# Antibody mutations at a charged helical surface of a glutathione transferase

The target was a glutathione transferase from Acrobeloides nanus, possibly a single domain of the protein.

Target sequence: MVLAGCSEEDKETCFKEKFMPAVEKTFPVLIRYLRESESGFFFKSGVSWVDFFIANKVLSLNGFHPELFEKYNELKEHCDRVHSLPQLKNYLEKREKTPF

The site comprised helical residues R35 and E36, a helical stretch from K71 to S84, and loop residues E38 to G40, K44 and L85. The binder was an antibody Fv. All structures and binding effects described here were computed, and none was measured.

Starting design: VH: EVQLQESGPSLVKPSQTLSLTCSVTGDSSNGFYESWIRKFPGNKLEYMGYIRYRGNTYYHPSLKSRISITRDTSKNQYYLQLNSVTTEDTATYYCARWNQFYWGQGTSVTVSS VL: DIVLTQSPATLSVTPGDSVSLSCRASQSVGEYLHWYQQKSHESPRLLIKYADILRSGIPSRFSGSGSGTDFTLSINSVETEDFGMYFCQQDNNPPLTFGGGTKLEIK

Structure prediction before any mutation:
Amino acid sequence: MVLAGCSEEDKETCFKEKFMPAVEKTFPVLIRYLRESESGFFFKSGVSWVDFFIANKVLSLNGFHPELFEKYNELKEHCDRVHSLPQLKNYLEKREKTPF
Amino acid sequence: EVQLQESGPSLVKPSQTLSLTCSVTGDSSNGFYESWIRKFPGNKLEYMGYIRYRGNTYYHPSLKSRISITRDTSKNQYYLQLNSVTTEDTATYYCARWNQFYWGQGTSVTVSS
Amino acid sequence: DIVLTQSPATLSVTPGDSVSLSCRASQSVGEYLHWYQQKSHESPRLLIKYADILRSGIPSRFSGSGSGTDFTLSINSVETEDFGMYFCQQDNNPPLTFGGGTKLEIK
Repeated sequence: MVLAGCSEEDKETCFKEKFMPAVEKTFPVLIRYLRESESGFFFKSGVSWVDFFIANKVLSLNGFHPELFEKYNELKEHCDRVHSLPQLKNYLEKREKTPF
Repeated sequence: EVQLQESGPSLVKPSQTLSLTCSVTGDSSNGFYESWIRKFPGNKLEYMGYIRYRGNTYYHPSLKSRISITRDTSKNQYYLQLNSVTTEDTATYYCARWNQFYWGQGTSVTVSS
Repeated sequence: DIVLTQSPATLSVTPGDSVSLSCRASQSVGEYLHWYQQKSHESPRLLIKYADILRSGIPSRFSGSGSGTDFTLSINSVETEDFGMYFCQQDNNPPLTFGGGTKLEIK
């Protein structure tokens, strides 16, 4: 995550000066991909590893900065969609059965 | 490809309950807003409500006292119940997956004595 | 409720004409405005999503524009299969609402 490279006392400054410009460049592009794919996921074919990667990042970010997702709500909806997938449930059940 | 198909009666008497089924094929795991929409004579469309994967619902305020949308995930089906129908409920009813823009073929329902 | 007002109610044209259909929202819906075509005895067919994104498989003679409250669907060189009803629909604010429709008919 972008903020993971910041010291604790610099997190407000890092948020404003490094993280927010990256969000403002990147999130509209992600939203456009979602709108164009027509699947509700990043690929036209359906859910893939990219969706899990982005959804986990959005979940974490929503925990720290939920106000972002009033503007970028489509990413929060995508995150909710991914975390509600039966495929995720099956994946987590298989992982528990294969401890490594 | 996801496909939706409505089924149920084409004729219902006033004061009875309209019950419709939407059957989903082609994998439904991607949809979260399993919806009912109706088109009245005269081409007016009304969004009636939805059910999500985890069971939470939304109903149009004008219908909230008499509508119920439920789901059976093991059958890949969801259902509309509309209580106490009148002739004003005569319409073509569609099931839809709202946020993927998939629509069923529609089923015509007439409410008449 | 957000009211979507479509104009004109009926538009009579000759195949080959270019036309524009208007949808006006009673308050801003941002980009959350979608356009459908519906022919007699058929389900609505999505043409344009999010104001200006053409759905896969829809002919490029269809295009959309606008944001906020004023939206336009354009058809460049109308073909005979384009006649029918056109609806706008918003999903920015519950309840989701549809416009009253524009009938595109042959002159």

Numbering is sequential along each chain. Antibody residues are marked heavy or light, and unmarked residues belong to the target. Initially, the light chain faced R35, E36, E38 and E74, while the heavy chain met S39, R81 and S84. This design served as the current lead until a mutant surpassed it.

## CDR-L2 and CDR-H2

Given light Y50R, the model expected diminished binding. The tyrosine had rested against R35, and the mutant could not be placed reliably. Replacing an aromatic ring with a positive charge beside the target's arginine was probably unfavorable.

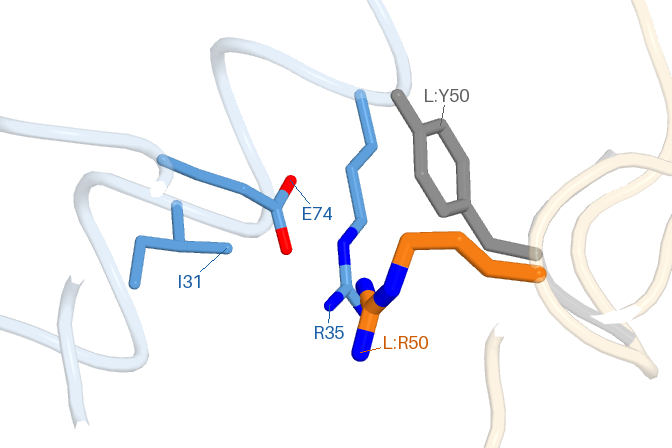
Light Y50R overlaid on the earlier pose near I31, R35 and E74, with the old side chain gray, the new one orange and target residues blue. The close-ups each come from a single predicted structure, whose polar contacts are dashed; the text counts only contacts that most of the models share.

Predicted binding with heavy Y53D held. The tyrosine had lain against S84, whereas the shorter aspartate only grazed it and the pose shifted. The ring seemed dispensable, but the lead was unchanged.

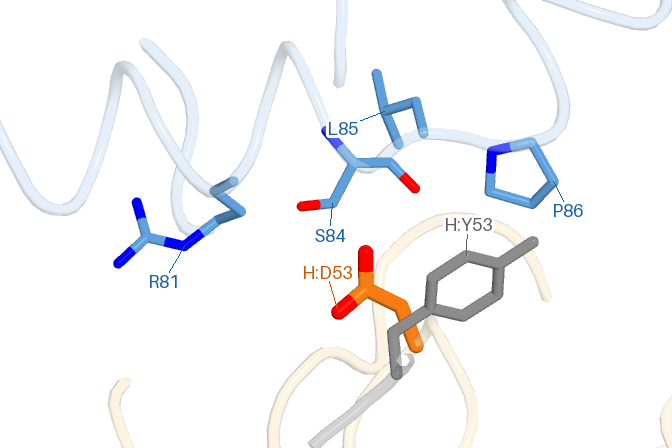
Heavy Y53D near R81, S84, L85 and P86.

The binder with light R55K was predicted to roughly match the current lead. Arginine had scarcely reached E38, while lysine lay against it and formed a salt bridge. Heavy N30 also gained a hydrogen bond to the S84 backbone. These contacts brought no evident benefit, and the mutation was not retained.

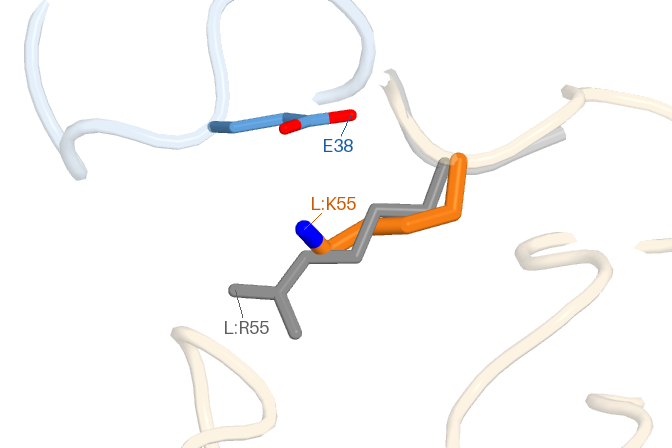
Light R55K beside E38.

## CDR-H1 and the surrounding loops

Given heavy N30Y/F32Q and light Y50V, the model expected weaker binding. No reliable pose emerged. Heavy N30 had only brushed R81 and L85, but heavy F32 and light Y50 had set their rings against R81 and R35, respectively. Losing those flat surfaces may have mattered, although the mutations could not be judged separately.

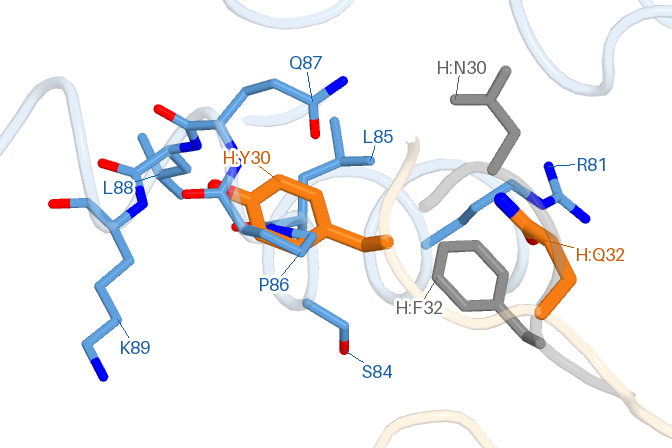
Heavy N30Y/F32Q overlaid on the earlier pose near R81 and S84 to K89.

Predicted binding with heavy S29E/N99D and light Y32F worsened, and the pose was again uncertain. Heavy S29 had lacked a stable contact, and heavy N99 had grazed R81. Light Y32F removed the hydroxyl available for hydrogen bonding to E74, while the heavy mutations added two negative charges. Either change could have contributed.

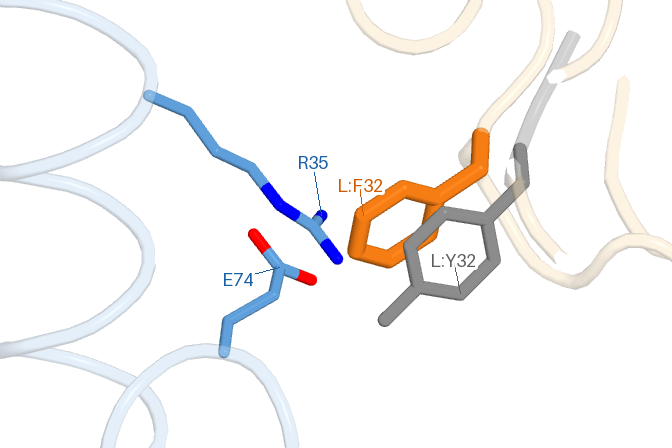
Light Y32F overlaid on the earlier pose near R35 and E74.

The binder with heavy G31L was predicted to outbind the current lead, and replaced it. Glycine had made no lasting contact, whereas leucine nestled against R81, S84 and L85. Its nonpolar side chain probably filled unused space between the target's leucine and the aliphatic stem of R81.

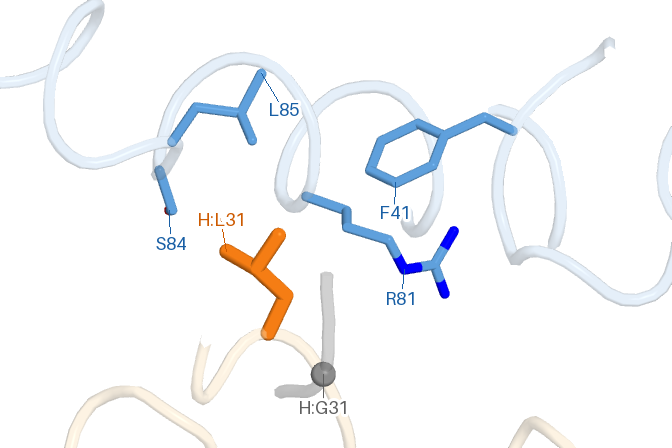
Heavy G31L among F41, R81, S84 and L85.

Given heavy L31E/Y53L and light S56W, the model expected diminished binding. The mutant had no dependable pose. It placed a charge at the new leucine contact, removed the heavy Y53 hydroxyl that bonded to S84, and put a bulky ring where light S56 had hydrogen bonded to E38 and K44. Any of these might have been responsible.

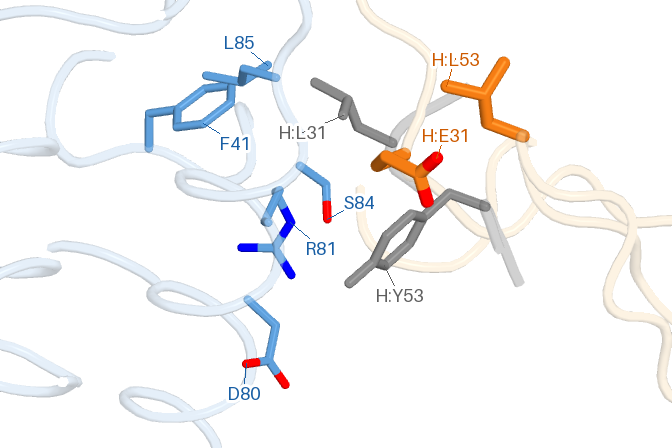
Heavy L31E/Y53L near F41, D80, R81, S84 and L85.

Predicted binding with heavy Y33R was essentially unchanged. A marginal tyrosine contact with E77 became a salt bridge, and light E31 settled against R35. The cost of stripping water from the charges may have offset their attraction. The lead kept its tyrosine.

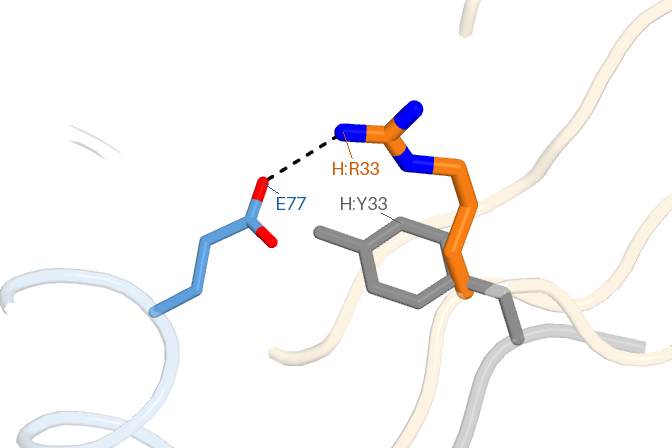
Heavy Y33R beside E77.

The binder with heavy N99Q was predicted to outperform the current lead, and was carried forward. Glutamine extended this CDR-H3 amide by one methylene, but both residues only skimmed E77 and R81. The contacts did not explain the gain.

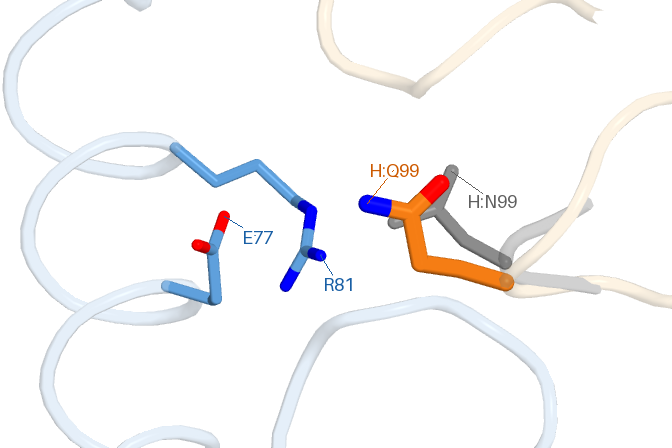
Heavy N99Q near E77 and R81.

## The light chain around R35

Given light Y32L/I53R/R55K, the model expected largely unaltered binding. The pose nevertheless differed. Light L32 met P28 in place of the tyrosine's hydrogen bond to E74, and light K55 lacked the arginine's salt bridge to E38. Light I53 had touched R32, R35 and E36, whereas its replacement paired with E36 but lay against the like-charged R32. Gains and losses may have cancelled, and the lead stood.

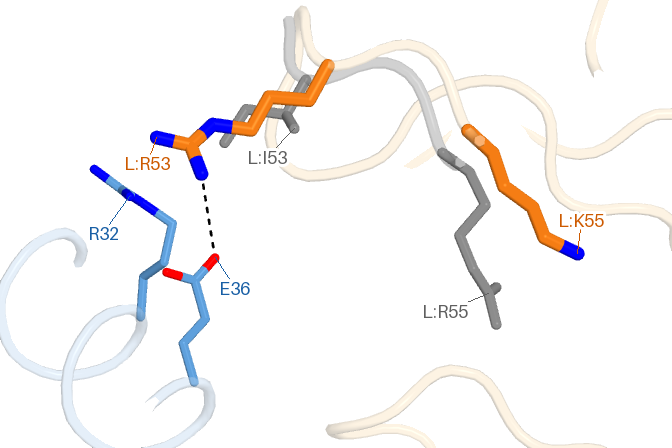
Light I53R/R55K near R32 and E36, with the earlier binder overlaid on the new pose.

Predicted binding with light I53L/L54R/P94L improved, making this mutant the current lead. Light L53 kept the contacts with R35 and E36 but not R32. Light R54 lost the leucine's faint contact with E38, and light position 94 in CDR-L3 remained without a steady partner. The salt bridge from light R55 to E38 also disappeared. These changes offered no clear explanation, and no single mutation could be credited.

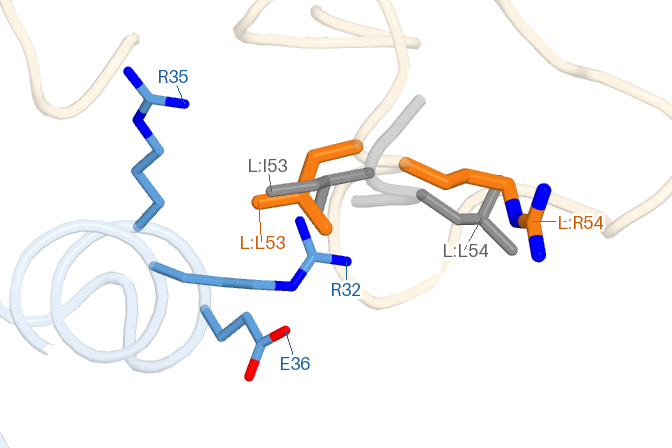
Light I53L/L54R near R32, R35 and E36.

## The heavy chain along E77 to L85

The binder with heavy L31A/F32Y and light L53I was predicted to fall far below the current lead. Heavy L31 had touched F41, R81, S84 and L85, but alanine reached only R81. Heavy Y32 kept the phenylalanine's contact with R81 but lost G40, while light I53 regained R32. Reduced nonpolar packing was a plausible cause, consistent with the earlier benefit of heavy L31, though it was not isolated here.

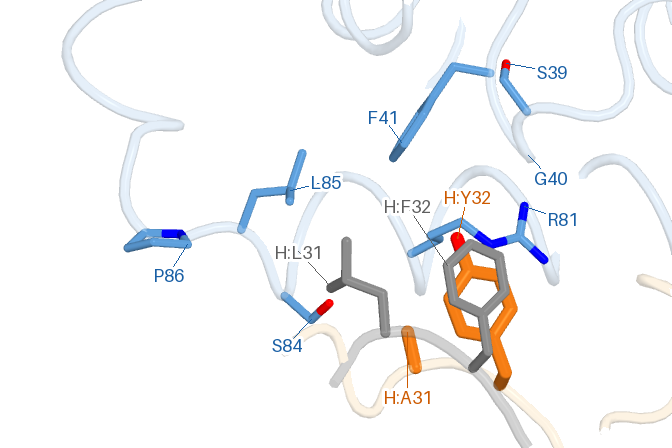
Heavy L31A/F32Y near S39, G40, F41, R81, S84 and L85.

Given heavy Y53W and light E31Q/Y50R, the model expected greatly diminished binding. No trustworthy pose was found. Tryptophan enlarged a residue that had lain against D80 and S84. The light mutations removed both an acid paired with R35 and a ring resting on it. Light Y50R had been unfavorable alone, and losing the neighboring negative charge may have compounded its effect.

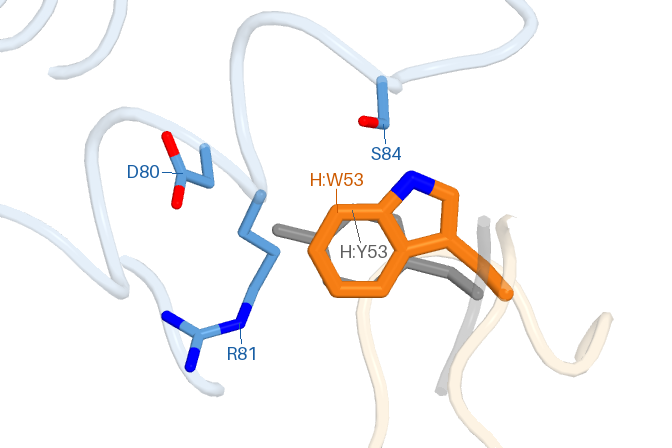
Heavy Y53W overlaid on the earlier pose near D80, R81 and S84.

Predicted binding with heavy S29I/Y53T and light D52E held, leaving the lead in place. Heavy position 29 and light position 52 had no steady contacts before or after, and threonine retained little of the tyrosine's contact with D80 and S84. Heavy R54 gained a salt bridge to D80, albeit near the positive K76, and the heavy L31 backbone bonded to R81. Possibly offsetting these gains, heavy Y33 lost its hydrogen bond to E77 and light Y32 its packing against E74.

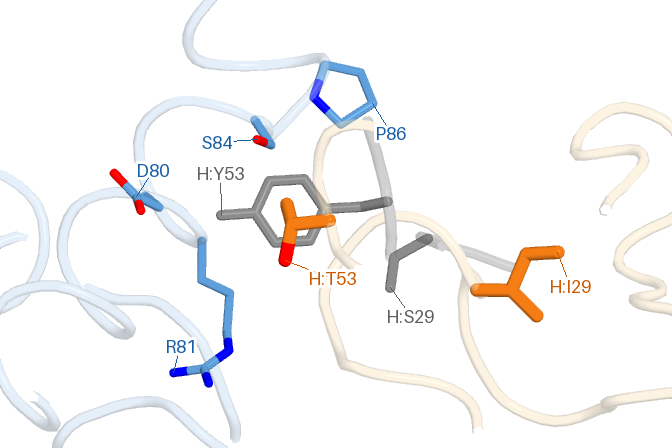
Heavy S29I/Y53T near D80, R81, S84 and P86.

The binder with heavy F32V was predicted to underperform the current lead. Phenylalanine had covered G40 and R81, but valine scarcely reached R81. Heavy Y33 lost E77, and light S56 lost its backbone bond to E38. New contacts from heavy Q99 to R81, heavy Q100 to S39 and light K49 to the E36 backbone evidently did not compensate. Valine was probably too small for this position.

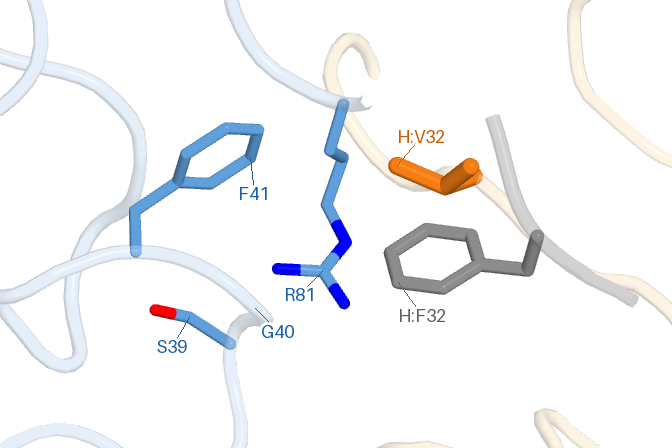
Heavy F32V near S39, G40, F41 and R81.

Given heavy Y33R/R52D/Y53T, the model expected improved binding, and this mutant became the lead. Heavy R33 replaced a hydrogen bond to E77 with a salt bridge while still lying against it. Heavy D52 gave up the arginine's slight contact with D80, and heavy T53 only brushed D80 and S84. Heavy Q99 settled against E77, the heavy L31 backbone bonded to R81, heavy R54 approached K76, and light Y32 lost its packing against E74. Heavy Y33R and Y53T had each appeared in neutral mutants, so the gain might reflect heavy R52D easing a crowding of positive charge, or the combination as a whole.

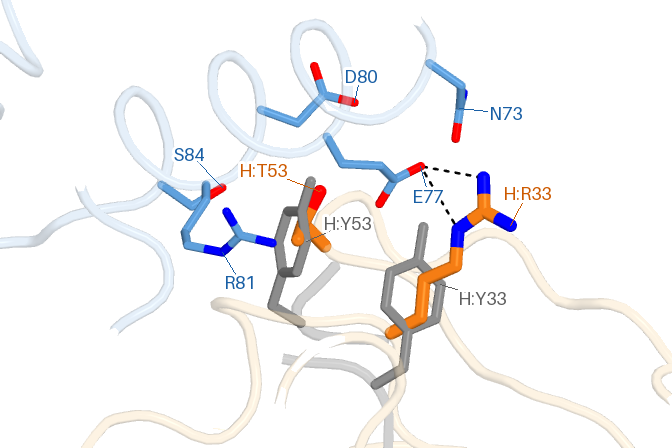
Heavy Y33R/Y53T near N73, E77, D80, R81 and S84.

## Preferences of the site

The best design carried heavy G31L/Y33R/R52D/Y53T/N99Q and light I53L/L54R/P94L. It was predicted to bind far better than the starting design, with moderate confidence in the modelled interface.

Final design: VH: EVQLQESGPSLVKPSQTLSLTCSVTGDSSNLFRESWIRKFPGNKLEYMGYIDTRGNTYYHPSLKSRISITRDTSKNQYYLQLNSVTTEDTATYYCARWQQFYWGQGTSVTVSS VL: DIVLTQSPATLSVTPGDSVSLSCRASQSVGEYLHWYQQKSHESPRLLIKYADLRRSGIPSRFSGSGSGTDFTLSINSVETEDFGMYFCQQDNNLPLTFGGGTKLEIK

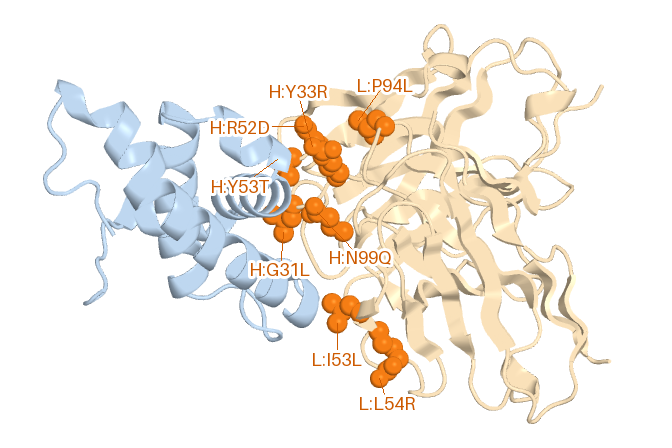
The final complex, with the target pale blue, the binder pale orange and side chains differing from the start shown as orange spheres.

Around G40, R81, S84 and L85, the predictions favored substantial nonpolar side chains, namely leucine at heavy 31 and phenylalanine at heavy 32. Glutamine was preferred to asparagine at heavy 99, where it ultimately touched E77 and hydrogen bonded to R81. Heavy R33 and heavy R54 paired with E77 and D80, while heavy 53 tolerated small polar residues.

At R35, the predictions favored an aromatic residue at light 50, accompanied in the best design by acidic light E31 and aliphatic light L53. Light Y32 hydrogen bonded to R35 and E74, and light K49, light S56 and heavy Q100 supplied polar contacts to the E38 region.

The predictions argued against arginine at light 50, against shrinking heavy 32 and, less directly, against a small or charged residue at heavy 31. They also cautioned against counting on added salt bridges, since neither single mutation that created one improved predicted binding.